# Side-chain replacements in a minibinder against an Lrp/AsnC family regulator

An arginine projected from a helix at the binding site, offering both a positive charge and a long aliphatic stem. It belonged to the target, an Lrp/AsnC family transcriptional regulator from the TACK group, which was paired here with a 94-residue helical minibinder.

Target sequence: MEKSVQKYLVMIKLSPNMAAKLYEPLMQFNEEPMNGVKLEEAYQVFGQWDFAVLFQADTNANALHFVSDKLRLIEGVTETYTIPLAPIKHYHK

Starting binder sequence: GRRERRRKLRRLQELVDELAEEAQPVLDELKSMNKEEILAASEEFAIHVKAKFEERIEEEDDDDFKDEIRIAYVQFMTAFNNAVDRILAEKRAR

Co-folded model of the target and the binder:
Amino acid sequence: MEKSVQKYLVMIKLSPNMAAKLYEPLMQFNEEPMNGVKLEEAYQVFGQWDFAVLFQADTNANALHFVSDKLRLIEGVTETYTIPLAPIKHYHK
Amino acid sequence: GRRERRRKLRRLQELVDELAEEAQPVLDELKSMNKEEILAASEEFAIHVKAKFEERIEEEDDDDFKDEIRIAYVQFMTAFNNAVDRILAEKRAR
């Protein structure tokens, strides 16, 4: 069976008054912030969550490692929620 | 038909319930581990869960129901990952 790279979406919540401070650390991440993890896109979100990051990881453990050691250590991050993604439909242009 | 789909849904729910029962002692053991141990043990269980869902998908011949199985996998792993992430966060708070 061919192994596919697993995609994840991590939702990030900041403490009040800290939303602007996450932007700079997110802009400083390399596309490959650690072995086995590749960042695809980051989003500012409005509502109960503040940011979202779309990324790939070769293992579930590396996804959790990235979230725990790279994202949650950023000052102001109070909550993360890591969602593995399974594609259902791919739209054409 | 409808009767066969209901049987398939019941079997899928039984798989999910069985894995949830297996996950609880794994999560309990993680609470006494350090970060490296937590990541390794969680990965071992994640591989087990993935293998179980892939096995069920391979047995299925209906493409639409394969998608139902994939959705159940995502829901299960999201809950498991959130539980592991909270355990990791609690260790940093100390």
């Amino acid at each position: 069976m061919e192994k596919s790279v697993q995609k994840y979406l991590v939702m990030i919540k900041l403490s009040p008054n800290m939303a602007a401070k996450l932007y700079e650390p997110l802009m400083q991440f390399n596309e490959e912030p650690m072995n086995g993890v590749k960042l695809e896109e980051a989003y500012q979100v409005f509502g109960q969550w503040d940011f979202a990051v779309l990324f790939q990881a070769d293992t579930n453990a590396n996804a959790l490692h990235f979230v725990s050691d790279k994202l949650r250590l950023i000052e102001g991050v109070t909550e993360t929620y890591t969602i593995p993604l399974a594609p259902i439909k791919h739209y054409h242009k | 038909g409808r009767r066969e789909r209901r049987r398939k849904l019941r079997r899928l729910q039984e798989l999910v319930d069985e894995l949830a029962e297996e996950a609880q002692p794994v999560l309990d053991e993680l609470k006494s581990m350090n970060k490296e141990e937590i990541l390794a043990a969680s990965e071992e269980f994640a591989i087990h869960v993935k293998a179980k869902f892939e096995e069920r998908i391979e047995e299925e011949d209906d493409d639409d129901f394969k998608d139902e199985i994939r959705i159940a996998y995502v829901q299960f792993m999201t809950a498991f990952n959130n539980a592991v992430d909270r355990i990791l966060a609690e260790k940093r708070a100390r």

All structures and all gains or losses in binding were computed, and none was checked by measurement. Each variant was made from the working design, meaning the best one up to that point.

## Variant 1: Lys35Leu and Arg92Val

Binder Lys35, on helix 2, formed a salt bridge with target Asp69, and binder Arg92, on helix 3, lay against target Leu73. Replacing them with leucine and valine was computed to be unfavorable. No reliable pose emerged, but losing two positive charges near an acidic target residue may have contributed.

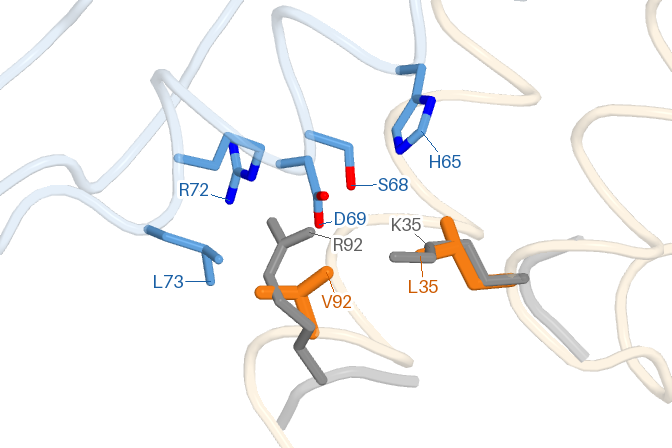
Lys35Leu and Arg92Val with target Asp69 and Leu73, showing old side chains in gray, new ones in orange and target residues in blue. Only one of the repeated predictions is pictured each time, with dashes for its possible hydrogen bonds; the text counts only contacts that most of the models share.

## Variant 2: Val74Met and Asn81His

Binder Val74 touched target Pro84 and Ala86, while binder Asn81 hydrogen-bonded to target Asn60 and rested on Leu64. With methionine and histidine in their places, the variant performed about the same in silico and was not kept.

Both new residues preserved the old contacts, with Met74 adding target Leu85 and His81 adding target Ala63 and Thr82. Binder Leu88 reached target Leu64 and binder Arg92 paired with target Asp69, but binder Ile71 left target Ile88. The added contacts brought no clear predicted benefit.

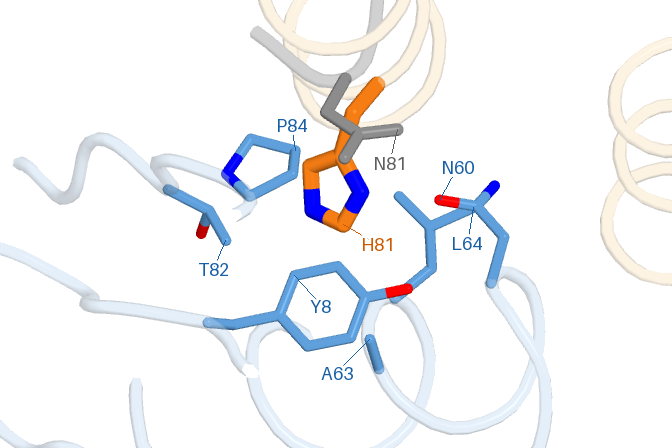
Asn81His with target Asn60, Ala63, Leu64 and Thr82.

## Variant 3: Asp85Tyr and Leu88Phe

Aromatic rings replaced binder Asp85, which had a salt bridge to target Arg72 and a hydrogen bond to Thr80, and binder Leu88, which met target Ser68. The pair was expected to hurt greatly. The binder could not be placed with confidence, perhaps because two rings one turn apart crowded the target helix.

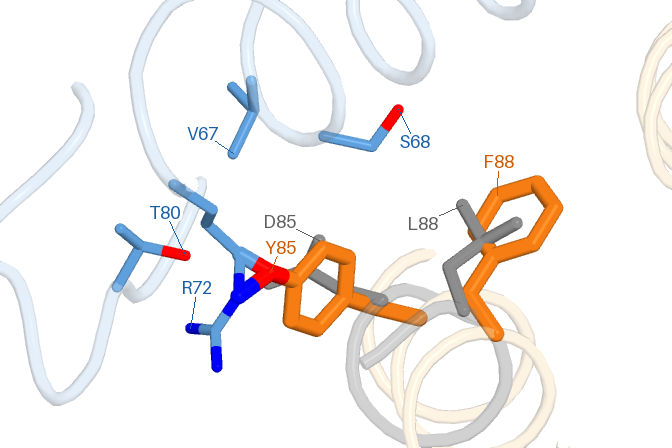
Asp85Tyr and Leu88Phe with target Val67, Ser68, Arg72 and Thr80.

## Variant 4: Glu43Gln and Arg92Val

Binder Glu43 sat against target Thr59 and Ala61 and hydrogen-bonded to the backbone of Asn60 and Ala61. It became glutamine, while binder Arg92, beside target Leu73, became valine. This variant underperformed badly in silico and gave no dependable pose. Target Asn60 and Ala61 began a helix, where exposed backbone amides generally favor a negative charge, so glutamine may have been a poorer partner.

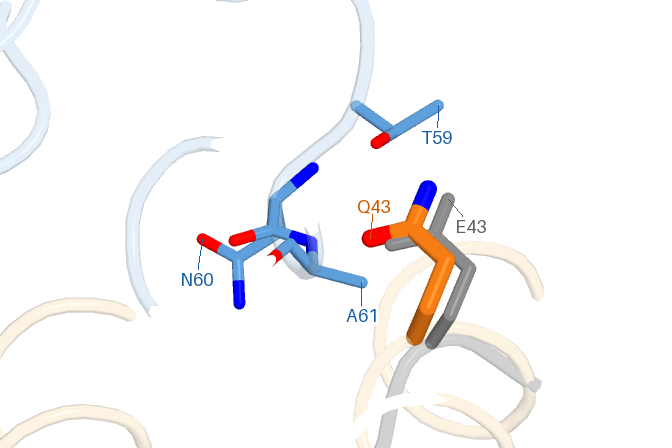
Glu43Gln overlaid on the earlier pose, with target Thr59, Asn60 and Ala61.

## Variant 5: Leu39Ile and Arg92Lys

Two conservative replacements changed binder Leu39, which contacted target Ala61 and His65, and binder Arg92, which contacted target Leu73. They were computed to be unfavorable, and the pose was uncertain. Since charge and hydrophobicity were largely preserved, side-chain shape probably mattered at one or both positions.

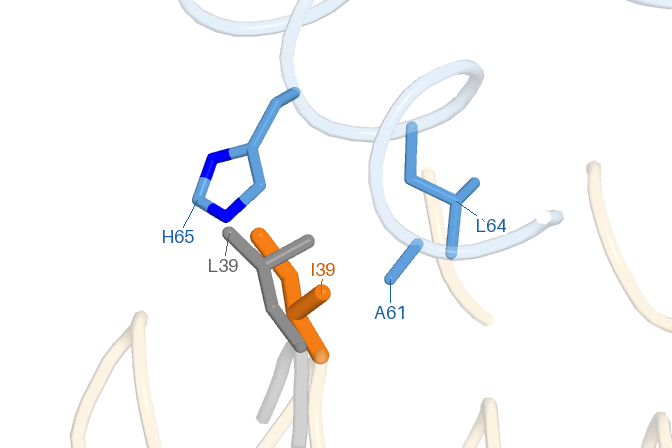
Leu39Ile with target Ala61, Leu64 and His65.

## Variant 6: Glu58Phe and Leu88Arg

Binder Glu58, on helix 2, had no persistent target contact, and binder Leu88 leaned on target Ser68. Phenylalanine and arginine there were expected to hurt severely. No trustworthy complex was obtained, so contacts could not explain the loss or assign it to either replacement.

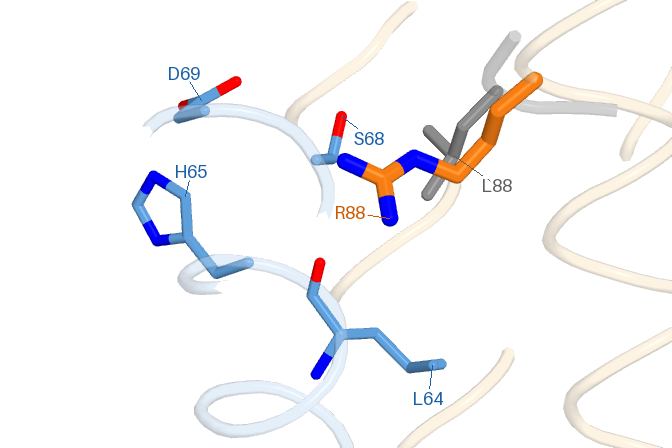
Leu88Arg overlaid on the earlier pose, with target Leu64, His65, Ser68 and Asp69.

## Variant 7: Glu43Leu and Glu58Ile

Two binder glutamates became hydrophobic: Glu43, bonded to the backbone of target Asn60 and Ala61, and Glu58, which lacked a regular target partner. The result was computed to be highly unfavorable, with no settled pose. A leucine side chain cannot accept hydrogen bonds, which made position 43 the likelier cause.

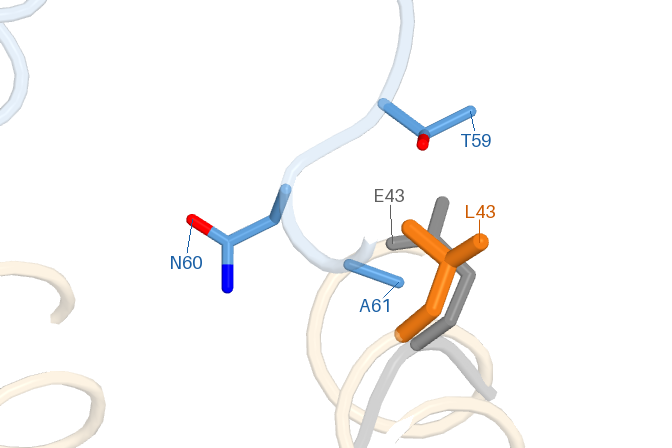
Glu43Leu overlaid on the earlier pose, with target Thr59, Asn60 and Ala61.

## Variant 8: Lys35His and Glu43Leu

Histidine replaced binder Lys35, the partner of target Asp69, and leucine replaced binder Glu43 at the start of the target helix. The variant underperformed by a wide margin in silico. Its placement was unresolved, but since histidine is mostly neutral, helix 2 may have lost both polar anchors at once.

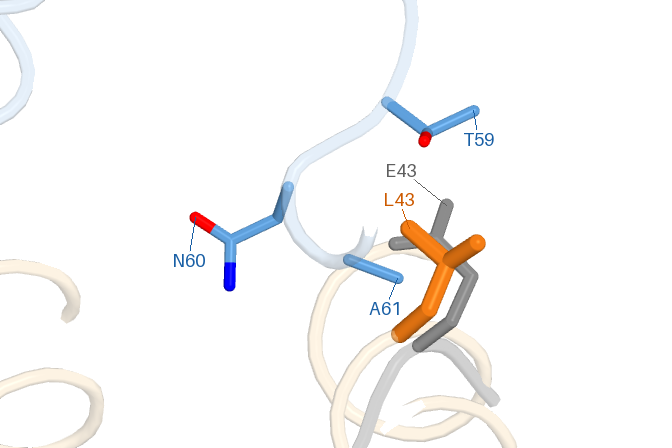
Glu43Leu superposed on the earlier pose beside target Thr59, Asn60 and Ala61.

## Variant 9: Glu43Lys and Asn81Asp

Binder Glu43 and Asn81 both hydrogen-bonded to target Asn60. Reversing the charge of the first and making the second acidic was expected to hurt substantially. No credible pose was found. Lysine would plausibly be a poor match for backbone amides, and aspartate could be costly to bury beside target Leu64.

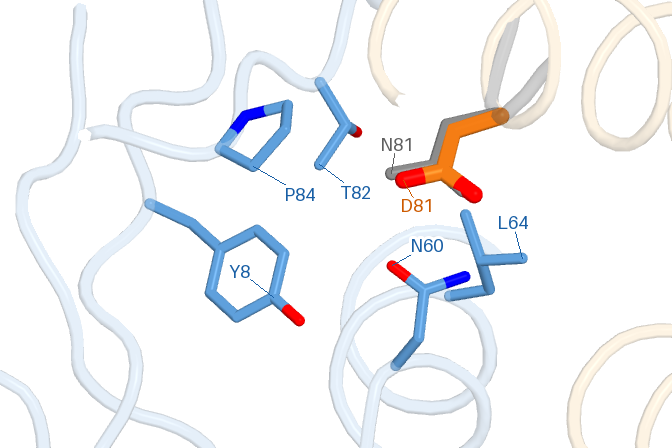
Asn81Asp overlaid on the earlier pose, with target Tyr8, Asn60 and Leu64.

## Variant 10: Lys35Ile and Asn82Asp

Binder Lys35 paired with target Asp69, and binder Asn82 lay on Tyr81 in a target strand. Isoleucine and aspartate in their places were computed to be strongly unfavorable. The new contacts could not be established. Loss of the salt bridge was a possible cause, though a penalty from the aspartate could not be excluded.

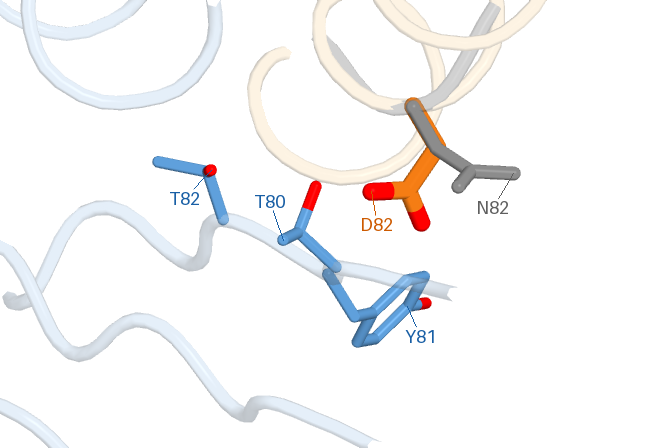
Asn82Asp overlaid on the earlier pose, with target Thr80, Tyr81 and Thr82.

## Variant 11: Asn82Glu and Asp85Leu

The working design was still the starting sequence, in which binder Asn82 touched target Tyr81 and binder Asp85 engaged target Arg72 and Thr80. With glutamate at 82 and leucine at 85, the variant far outperformed it in silico and became the working design.

Glu82 took over the salt bridge to target Arg72, stayed against Tyr81 and hydrogen-bonded to the Thr82 backbone. Binder Leu85 nestled among target Leu64, Val67 and Ser68, with a backbone hydrogen bond to Arg72. Binder Asp67 replaced Ile71 as the contact for target Ile88, and binder Arg92 gained a salt bridge to target Asp69. Moving the acid by one helical turn probably preserved the charge pair while freeing position 85 to cover a largely nonpolar patch.

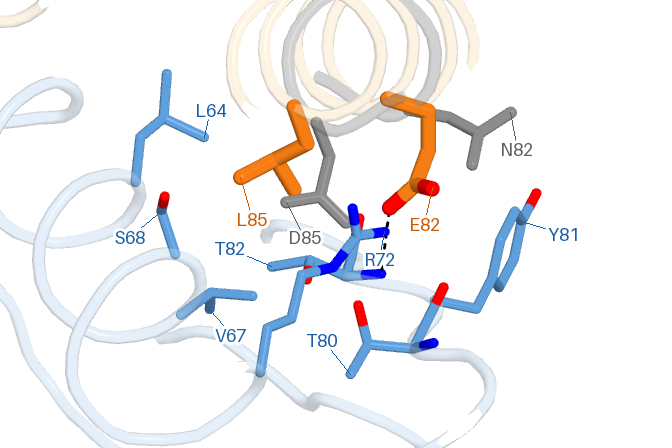
Asn82Glu and Asp85Leu with target Leu64, Val67, Arg72, Tyr81 and Thr82.

## Variant 12: Leu39Arg and Ala46His

On helix 2, binder Leu39 touched target His65 and binder Ala46 touched target Asn60. Arginine and histidine at these sites were expected to hurt considerably. The model gave no firm pose, possibly because larger polar side chains did not fit so close to the target helix.

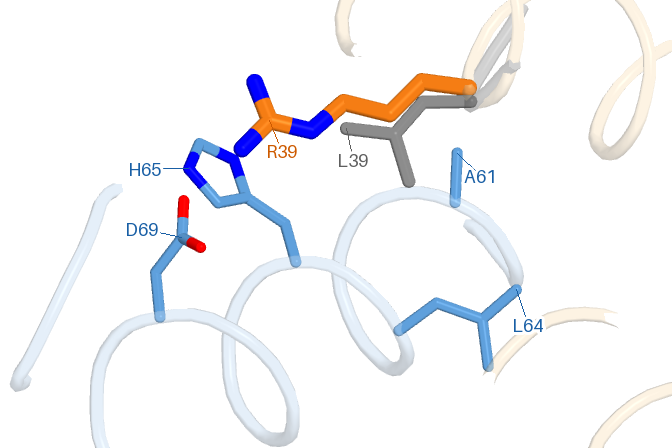
Leu39Arg overlaid on the earlier pose, with target Ala61, Leu64, His65 and Asp69.

## Variant 13: Glu59Asn and Glu82Asn

Asparagine replaced both binder Glu59, which made no lasting target contact, and binder Glu82, which engaged target Arg72, Tyr81 and Thr82. The change was computed to be very unfavorable. Asn82 retained the contacts with target Tyr81 and Thr82, and binder Met77 reached target Pro84, but the salt bridge to Arg72 was gone. That loss was the likeliest explanation.

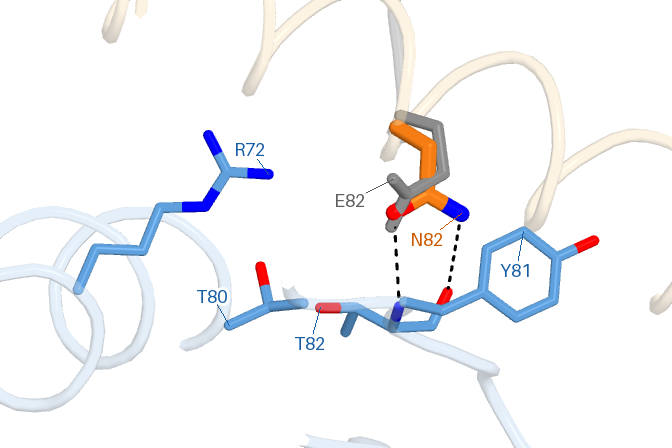
Glu82Asn with target Arg72, Thr80, Tyr81 and Thr82.

## Variant 14: Glu43Asn and Leu85Ile

Binder Glu43 held the backbone of target Asn60 and Ala61, and binder Leu85 covered target Leu64, Val67 and Ser68. The asparagine and isoleucine variant underperformed heavily in silico, leaving the pose in doubt. A shorter, neutral residue may have failed to cap the target helix, and a beta-branched one may have fitted the patch poorly.

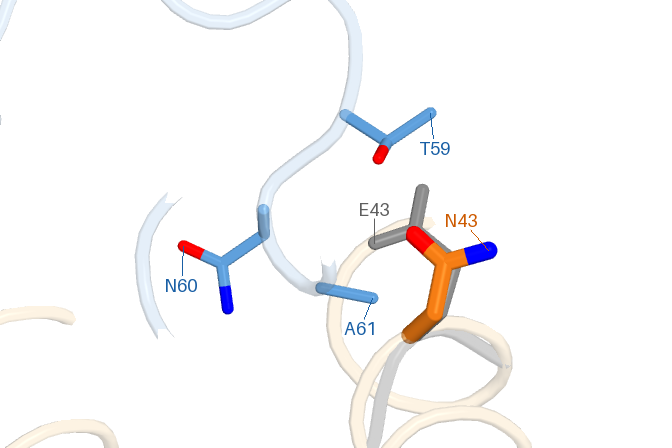
Glu43Asn overlaid on the earlier pose, with target Thr59, Asn60 and Ala61.

## Variant 15: Asn81Ser and Leu88Val

Smaller residues replaced binder Asn81, which contacted target Asn60 and Leu64, and binder Leu88, which now only grazed target Ser68. Together they were expected to hurt a great deal. Both new residues kept the same partners, although binder Arg92 lost a hydrogen bond to target Ser68. These modest changes did not readily account for so large a drop.

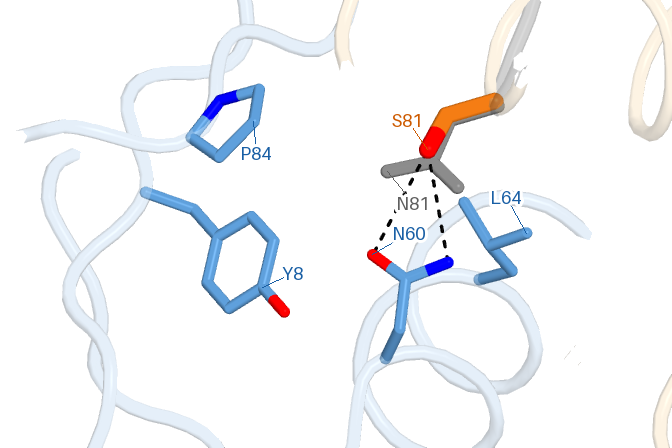
Asn81Ser with target Tyr8, Asn60, Leu64 and Pro84.

## Variant 16: Tyr73Trp and Arg86Asp

On helix 3, binder Tyr73 just brushed target Gln6, and binder Arg86 made marginal contact with target Arg72. Tryptophan and aspartate there were computed to be favorable, and both entered the working design.

Trp73 spread across target Gln6, Pro84 and Ala86, while binder Val74 gave up its contact with Pro84. Binder Asp86 still scarcely reached target Arg72. The larger ring probably buried more surface, and the charge reversal may have eased repulsion from Arg72, but the two effects were not separated.

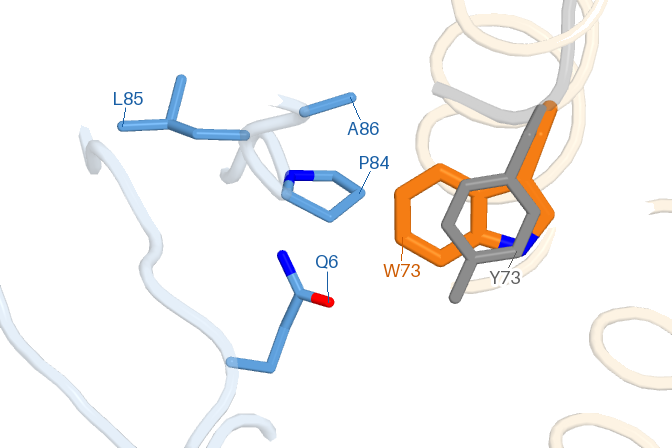
Tyr73Trp with target Gln6, Pro84, Leu85 and Ala86.

## Variant 17: Glu54Gln and Glu82Asn

Binder Glu54 had no consistent target contact by this stage, whereas binder Glu82 still met target Arg72, Tyr81 and Thr82. With neutral amides at both positions, the variant underperformed sharply in silico and was set aside.

Gln54 lightly touched target Met1, and binder Met77 met target Pro84. Binder Asn82 kept its strand contacts without the salt bridge, and binder Leu85 no longer lay against target Arg72. The parallel with variant 13 suggested that position 82 needed glutamate's charge and reach.

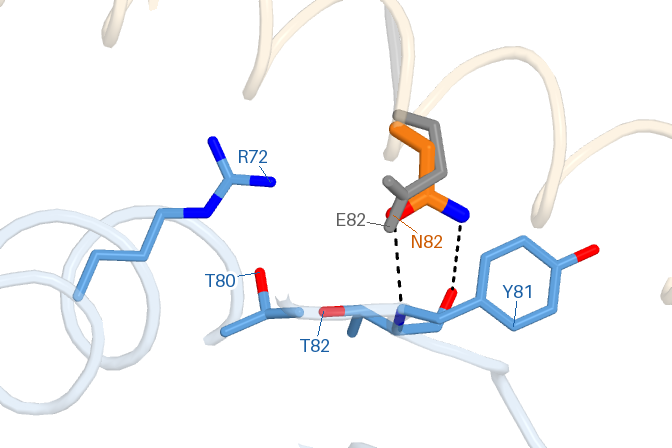
Glu82Asn beside target Arg72, Thr80, Tyr81 and Thr82.

## The resulting design

The best design was variant 16, carrying Tyr73Trp, Asn82Glu, Asp85Leu and Arg86Asp. It far outperformed the starting design in silico, and its interface was predicted with confidence.

Final binder sequence: GRRERRRKLRRLQELVDELAEEAQPVLDELKSMNKEEILAASEEFAIHVKAKFEERIEEEDDDDFKDEIRIAWVQFMTAFNEAVLDILAEKRAR

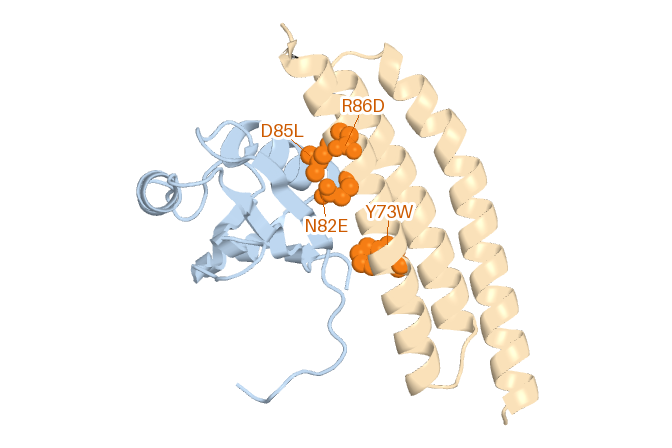
The whole final complex, with the target in pale blue, the binder in pale orange and side chains that differ from the start as orange spheres.

## What the predictions favored

Replacements came in pairs, so preferences at single positions remained inferences. On binder helix 3, the predictions favored glutamate at 82 to pair with target Arg72, together with leucine at 85 to cover target Leu64 and Val67. They also favored a broad aromatic ring at 73 over target Pro84 and Ala86, accompanied by aspartate at 86. Binder position 81 accommodated asparagine or histidine as a hydrogen-bond partner for target Asn60, and arginine remained at 92 against target Ser68 and Leu73.

On binder helix 2, the favored residues were glutamate at 43 for the exposed backbone of the target helix, lysine at 35 for target Asp69, and leucine at 39 and alanine at 46 for close packing. The predictions argued against removing the binder's charges at 35, 43 or 82, placing large polar residues at 39 and 46, putting rings at both 85 and 88, or shrinking 81 and 88 together.